# Exploring side-chain changes in a minibinder for ATP synthase subunit F

The target is A-type ATP synthase subunit F from Thermoplasma acidophilum.

Target sequence: MESCITVIGERDVVLGFRLLGIQHTIIAEGKDLLKKFLEVFQNPQCNIIIVSENVKNMMDKRTLRSVEISSKPLVVFIPLPGVREEETIEEMAKRILGIDIGNV

Starting binder: MSFKKKEKLFARIFLKALAKNNFEIGKEILDNIEKFFPEEELKEVSKVKKELEAFYIKVEKKNQ

Structure prediction before any mutation:
Amino acid sequence: MESCITVIGERDVVLGFRLLGIQHTIIAEGKDLLKKFLEVFQNPQCNIIIVSENVKNMMDKRTLRSVEISSKPLVVFIPLPGVREEETIEEMAKRILGIDIGNV
Amino acid sequence: MSFKKKEKLFARIFLKALAKNNFEIGKEILDNIEKFFPEEELKEVSKVKKELEAFYIKVEKKNQ
């Protein structure tokens, strides 16, 4: 497993990452999104997988849990382009790490 | 992709790695984040990087 990023998602998701220079990209939508994601997750080339958040609703509870606890590969869900993201980095750290960052 | 979207993307990857005690990925993000930003954004990236480094140290200490 190499130190790189694989991106899997709808066309609009993937094209943004190609413009960043990420080479390992897979366009997949609908039922193909889940199929492609699971294929990559079970036999990963890269240690990081970025995938459209739409895939979360396609997995059963057990599979989603297995994906969420994985550290090798690390799986990161991302929102679709144009979706507003209001969360600050501090709020994200509190949610993900459970760390209170200087608030009462 | 805008600066704020890139910033939040890499912060999300980094924080998720720390949550899984994958400090190798965490350090790789810190060492390589600048590659994804144009030169005019690097000053602001440096500020974000320092914030992420502080989380790295705090989490690493807590898990030692």

All structures and binding outcomes described here are computed, not measured.

## Ala17Phe

Does Ala17Phe send binding up, send it down, or leave it flat?

Result: Far down, by prediction. Binder Ala17, in helix 1, only grazes target Leu74, and with phenylalanine there the binder cannot be placed reliably. The ring may simply be too large. Alanine stays.

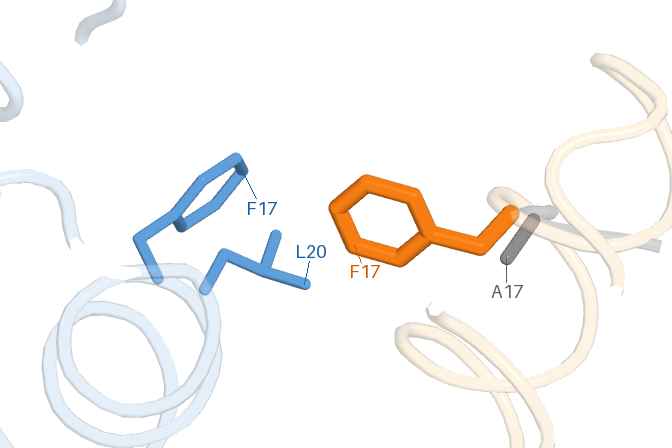
Ala17Phe near target Phe17 and Leu20, with the old binder overlaid on the new pose (old side chain gray, new orange, target residues blue). In every panel, a dashed line is a polar contact in that particular model; a bond that most other predictions lack is treated as absent in the text.

## Glu51Leu

Is Glu51Leu positive, negative, or null for affinity?

Result: Strongly positive, as modelled. In helix 3, binder Glu51 rests against target Ile89; leucine keeps that contact and adds target Glu90. Elsewhere, binder Leu18 reaches target Leu97. Removing a negative charge beside a hydrophobic residue and an acidic one plausibly helps. The change is carried forward.

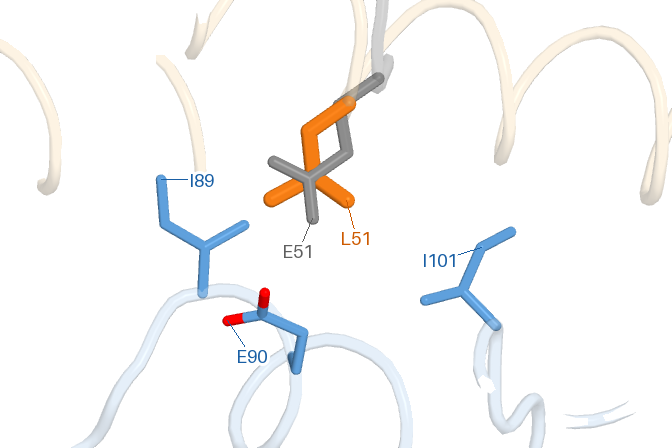
Glu51Leu with target Ile89, Glu90 and Ile101.

## Lys4Arg + Ile29Val + Lys58Val

Does Lys4Arg + Ile29Val + Lys58Val undermine the best design so far?

Result: Yes, predicted binding weakens. Binder positions 4 and 29 make no lasting target contact before or after. At 58, in helix 3, valine still touches target Ile99 but lacks lysine's hydrogen bond to the target Asp100 backbone. That loss may matter, though it is not tested alone. The mutant is dropped.

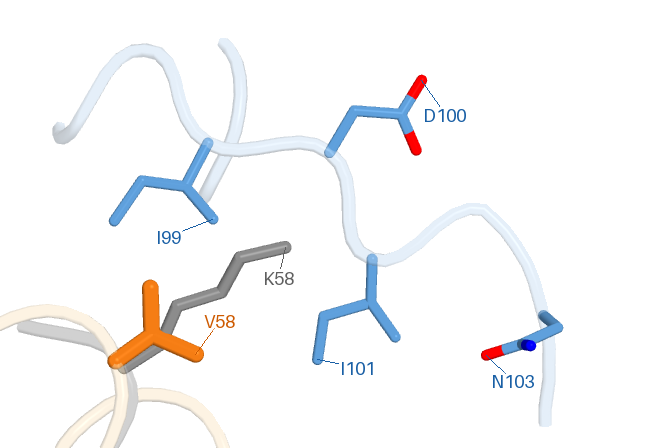
Lys58Val with target Ile99, Asp100 and Ile101.

## Lys5Glu + Ala19Glu

Would one expect Lys5Glu + Ala19Glu to bind less well than the best design so far?

Result: No; slightly better binding is expected. Binder position 5 trades a salt bridge with target Glu85 and hydrogen bonds to the target backbone at Pro81 and Val83 for a backbone bond at Gly82. Farther along helix 1, Glu19 lies against target Ile96, which alanine hardly reaches. Either change could supply the gain, and both are kept.

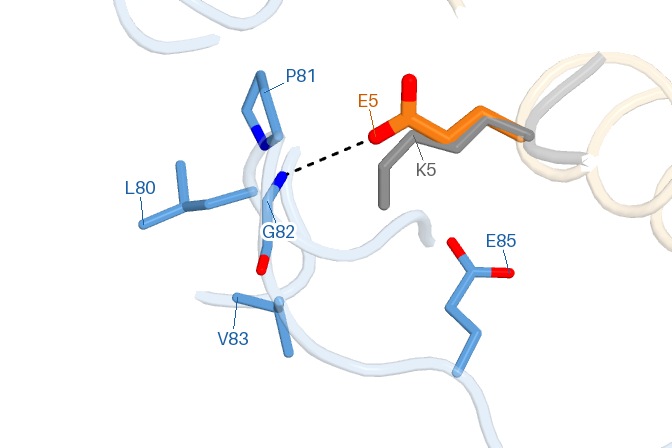
Lys5Glu with target Pro81, Gly82, Val83 and Glu85.

## Lys8Trp + Lys20Glu

What does Lys8Trp + Lys20Glu do to complex formation?

Result: It is predicted to be strongly disfavoured. Both helix 1 lysines hydrogen-bond to the target backbone, Lys8 at Glu85 and Glu87, Lys20 at Glu68 and Ile69. All these bonds vanish, although Trp8 finds new neighbours, including target Ile78 and Met92. Packing apparently cannot replace them, but the blame cannot be divided between the changes. Both lysines stay.

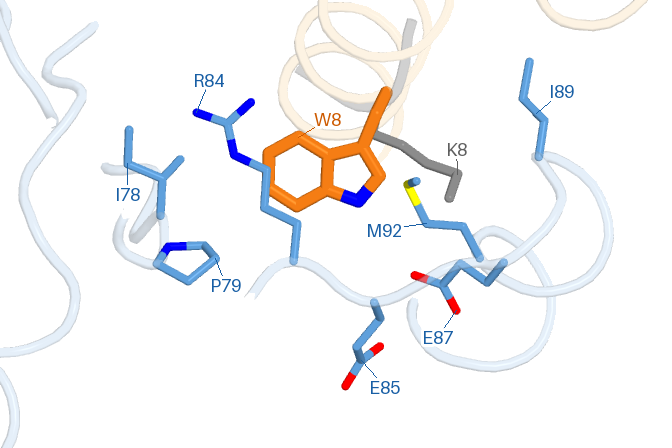
Lys8Trp with target Ile78, Glu85, Glu87 and Met92.

## Glu7Met + Lys16His + Ile25Met

Up, down, or flat: where does Glu7Met + Lys16His + Ile25Met take binding?

Result: Sharply down, as computed. In helix 1, Met7 largely lets go of target Ile89, while His16 gains target Ile96 but loses lysine's bond to the target Glu68 backbone. In helix 2, Met25 retains target Ile48 and Leu74 and adds Asn47. No single culprit can be identified, and all three are discarded.

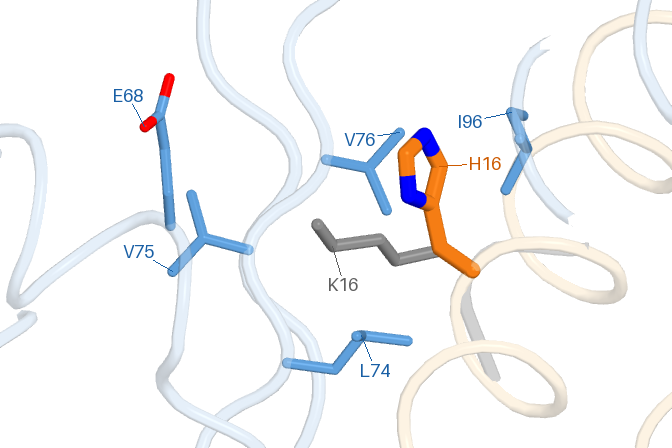
Lys16His with target Glu68, Leu74, Val76 and Ile96.

## Leu51Ile

How would you rate Leu51Ile for affinity: positive, negative, or null?

Result: Null, by prediction. Binder position 51 exchanges target Ile89 and Glu90 for Val104. Since both aliphatic side chains do about equally well, hydrophobic character may count for more than the exact partners. Leucine stays.

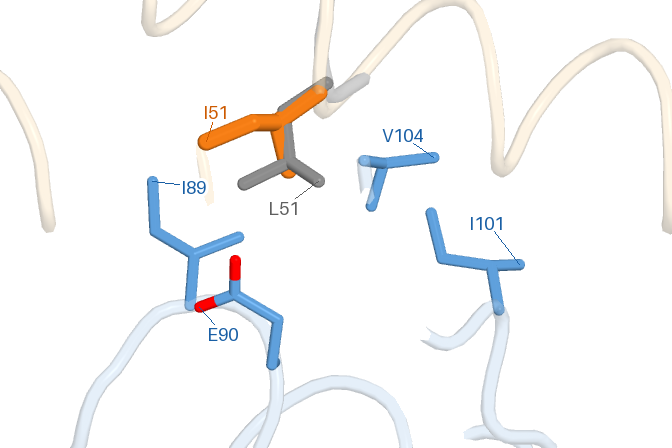
Leu51Ile with target Ile89, Glu90 and Val104.

## Lys16Val + Leu51His + Phe55Met

Does Lys16Val + Leu51His + Phe55Met undercut what the best design so far does well?

Result: Yes, modelled binding is weaker. Binder Val16 cannot make lysine's bond to the target Glu68 backbone, and the more polar His51 leaves target Ile89, only brushing Glu90 and Val104. Binder Met55 keeps phenylalanine's partners. The first two changes are plausible causes, but neither is isolated. None is kept.

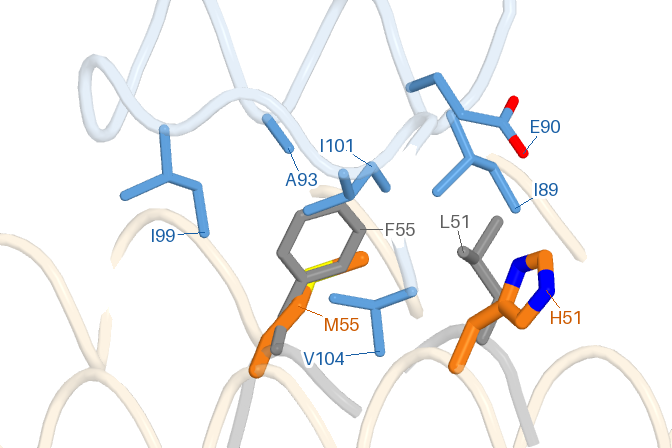
Leu51His + Phe55Met with target Ile89, Glu90, Ala93, Ile99 and Ile101.

## Lys8Leu + Arg12Lys + Phe55Tyr

Should one anticipate weaker binding from Lys8Leu + Arg12Lys + Phe55Tyr?

Result: No, comparable binding is predicted. Binder Leu8 forfeits lysine's backbone bonds but touches target Met92. In helix 1, Lys12 replaces arginine's salt bridge to target Glu85 with a hydrogen bond to the target Phe77 backbone. Binder Tyr55, like phenylalanine, covers target Ala93, Ile99 and Ile101. Gains and losses may cancel, and the mutant is not adopted.

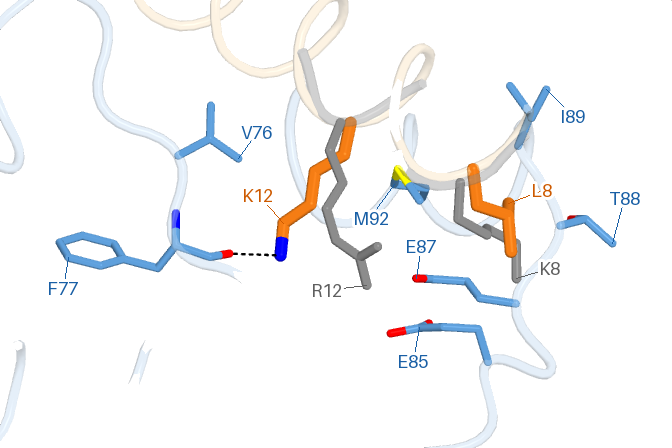
Lys8Leu + Arg12Lys with target Phe77, Glu85, Glu87 and Met92.

## Ile13Leu

How does complex formation respond to Ile13Leu?

Result: It is predicted to be disfavoured. Either side chain at this helix 1 position meets target Ile50 and Val76, so the direct contacts do not explain the decline. Altered branching may shift the fit, since binder Lys16 loses target Leu74 and binder Ile25 loses target Ile48. Isoleucine stays.

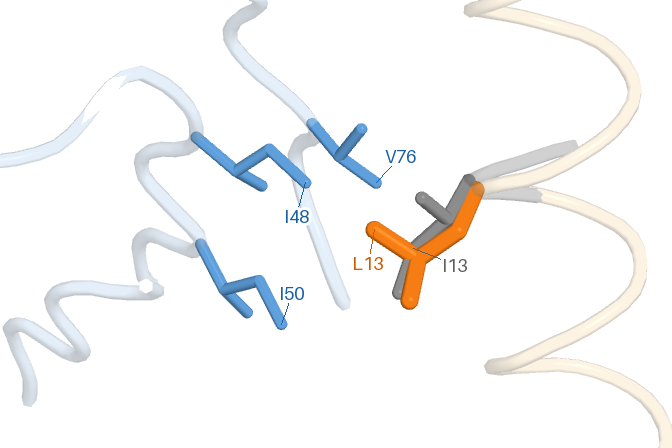
Ile13Leu with target Ile48, Ile50 and Val76.

## Leu9Glu + Leu15Trp

Is binding up, down, or flat with Leu9Glu + Leu15Trp?

Result: Predicted binding is far down. In helix 1, Leu9 touches target Phe17, and Leu15 nestles among target Met92, Ala93, Ile96 and Leu97. The mutant yields no trustworthy bound structure. Charge against an aromatic ring, excess bulk in a snug site, or both could be responsible. The leucines remain.

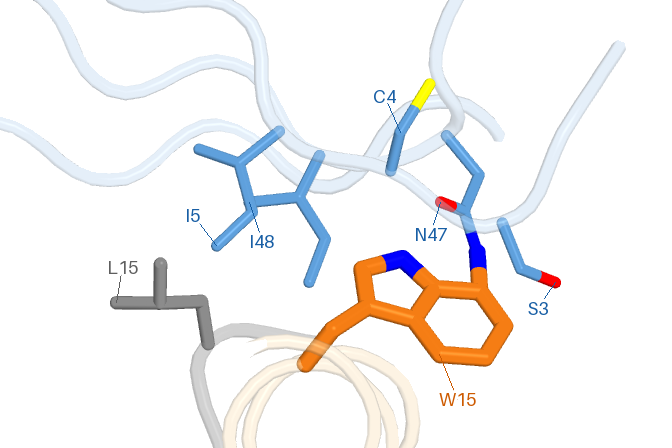
Leu15Trp, with the old binder overlaid on the new pose, near target Ser3, Cys4, Ile5, Asn47 and Ile48.

## Arg12Lys + Glu28Asp + Phe55Tyr

Does Arg12Lys + Glu28Asp + Phe55Tyr rate as positive, negative, or null for affinity?

Result: Slightly positive, as computed. Binder Lys12 again bonds to the target Phe77 backbone, and Tyr55 keeps phenylalanine's contacts. In helix 2, the shorter Asp28 preserves glutamate's bonds to target Ser3, adds one to the target Glu2 backbone and settles against target Met1 and Glu2. That closer fit may help, but Glu28Asp is never tested alone. All three changes are carried forward.

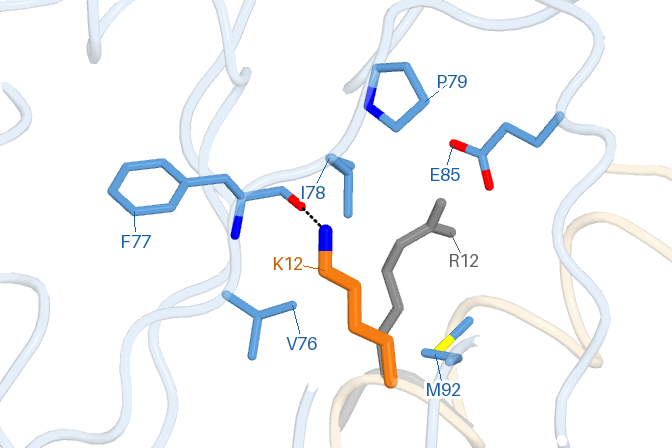
Arg12Lys with target Val76, Phe77, Glu85 and Met92.

## Lys12Tyr + Glu19Met + Ala54Tyr

Does Lys12Tyr + Glu19Met + Ala54Tyr undermine the best design so far?

Result: No, it is predicted to keep pace. Binder Tyr12 loses the bond to target Phe77 but spreads onto target Leu80, Pro81, Val83 and Ile96, perhaps in compensation. Binder Met19 retains target Ile96, and Tyr54 presses on target Ile101, which alanine only skims. The added packing brings no clear benefit, and nothing is adopted.

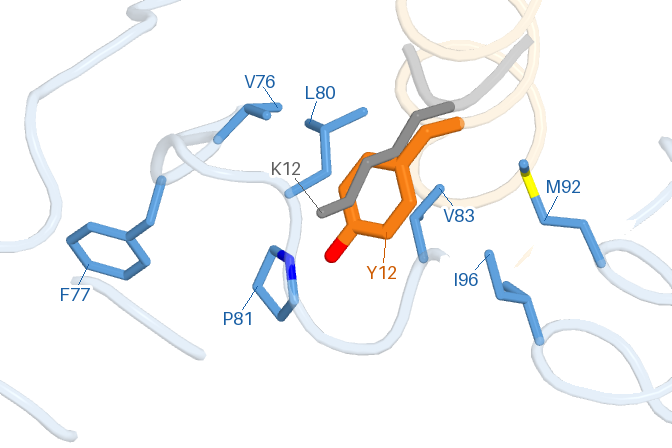
Lys12Tyr with target Phe77, Leu80, Pro81, Val83 and Ile96.

## Asp28His

Would one expect Asp28His to bind less well than the best design so far?

Result: No, similar binding is expected. Binder His28 gives up aspartate's backbone bonds and packing at the target's N-terminus but still hydrogen-bonds to target Ser3, which may be enough. Aspartate stays.

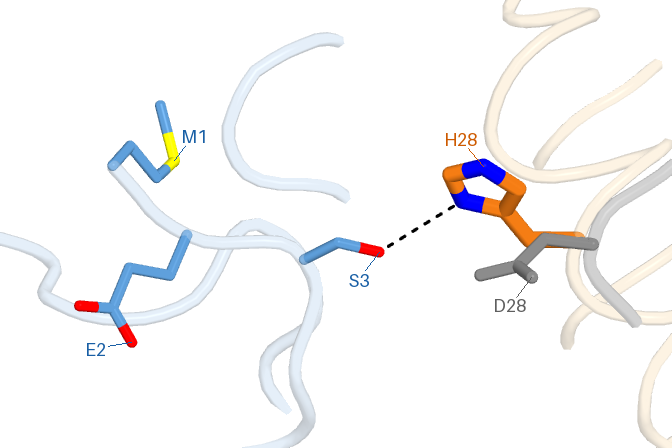
Asp28His with target Met1, Glu2 and Ser3.

## Lys12Ile + Asp28Met

What is your forecast for complex formation with Lys12Ile + Asp28Met?

Result: It is predicted to be disfavoured. Binder Ile12 touches target Leu80 and Met92 without bonding to Phe77. Binder Met28 lies along target Ser3, Cys4 and Ile5 without aspartate's hydrogen bonds. The Tyr12 mutant tolerates losing the Phe77 bond, so suspicion falls on position 28 or on isoleucine's more limited packing, though the two are not separated. Neither change is kept.

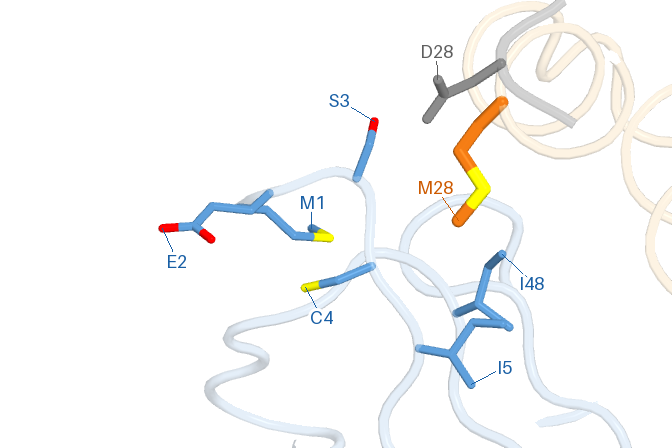
Asp28Met with target Ser3, Cys4 and Ile5.

## The final design

The overall best design carries Lys5Glu + Arg12Lys + Ala19Glu + Glu28Asp + Glu51Leu + Phe55Tyr. It is predicted to bind far better than the start, with a confidently modelled interface.

Final binder: MSFKEKEKLFAKIFLKALEKNNFEIGKDILDNIEKFFPEEELKEVSKVKKLLEAYYIKVEKKNQ

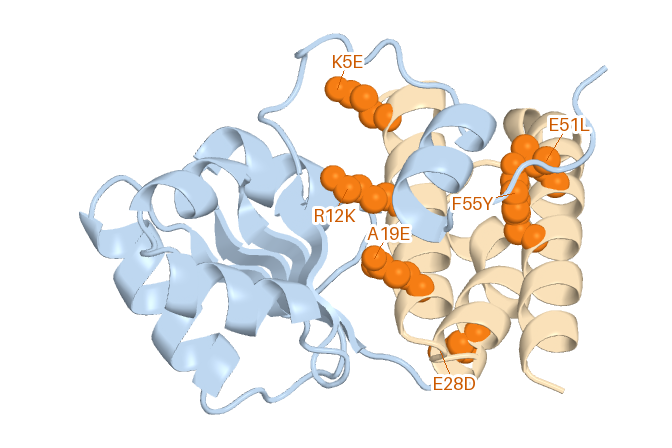
The final complex, with the target pale blue, the binder pale orange and side chains that differ from the start as orange spheres.

## What this target wants from a binder

The predictions favour a hydrophobic face on binder helix 1: Leu9 against target Phe17, Ile13 against the target strands at Ile48, Ile50 and Val76, and Leu15 against the target helix from Met92 to Leu97. Binder lysines at 8, 12 and 20 add hydrogen bonds to the target backbone, although mutants containing Leu8 or Tyr12 hold level.

On binder helix 3, the clearest predicted preference is for leucine or isoleucine over glutamate at 51, while phenylalanine and tyrosine both serve at 55. On helix 2, Ile25 covers target Ile48 and Leu74, and position 28 appears to want a side chain that can hydrogen-bond to target Ser3.

The predictions argue against phenylalanine at binder position 17 and leucine at 13. Less certainly, because the changes come in combination, they discourage a negative charge at 9, extra bulk at 15, and giving up the lysines at 16, 20 and 58.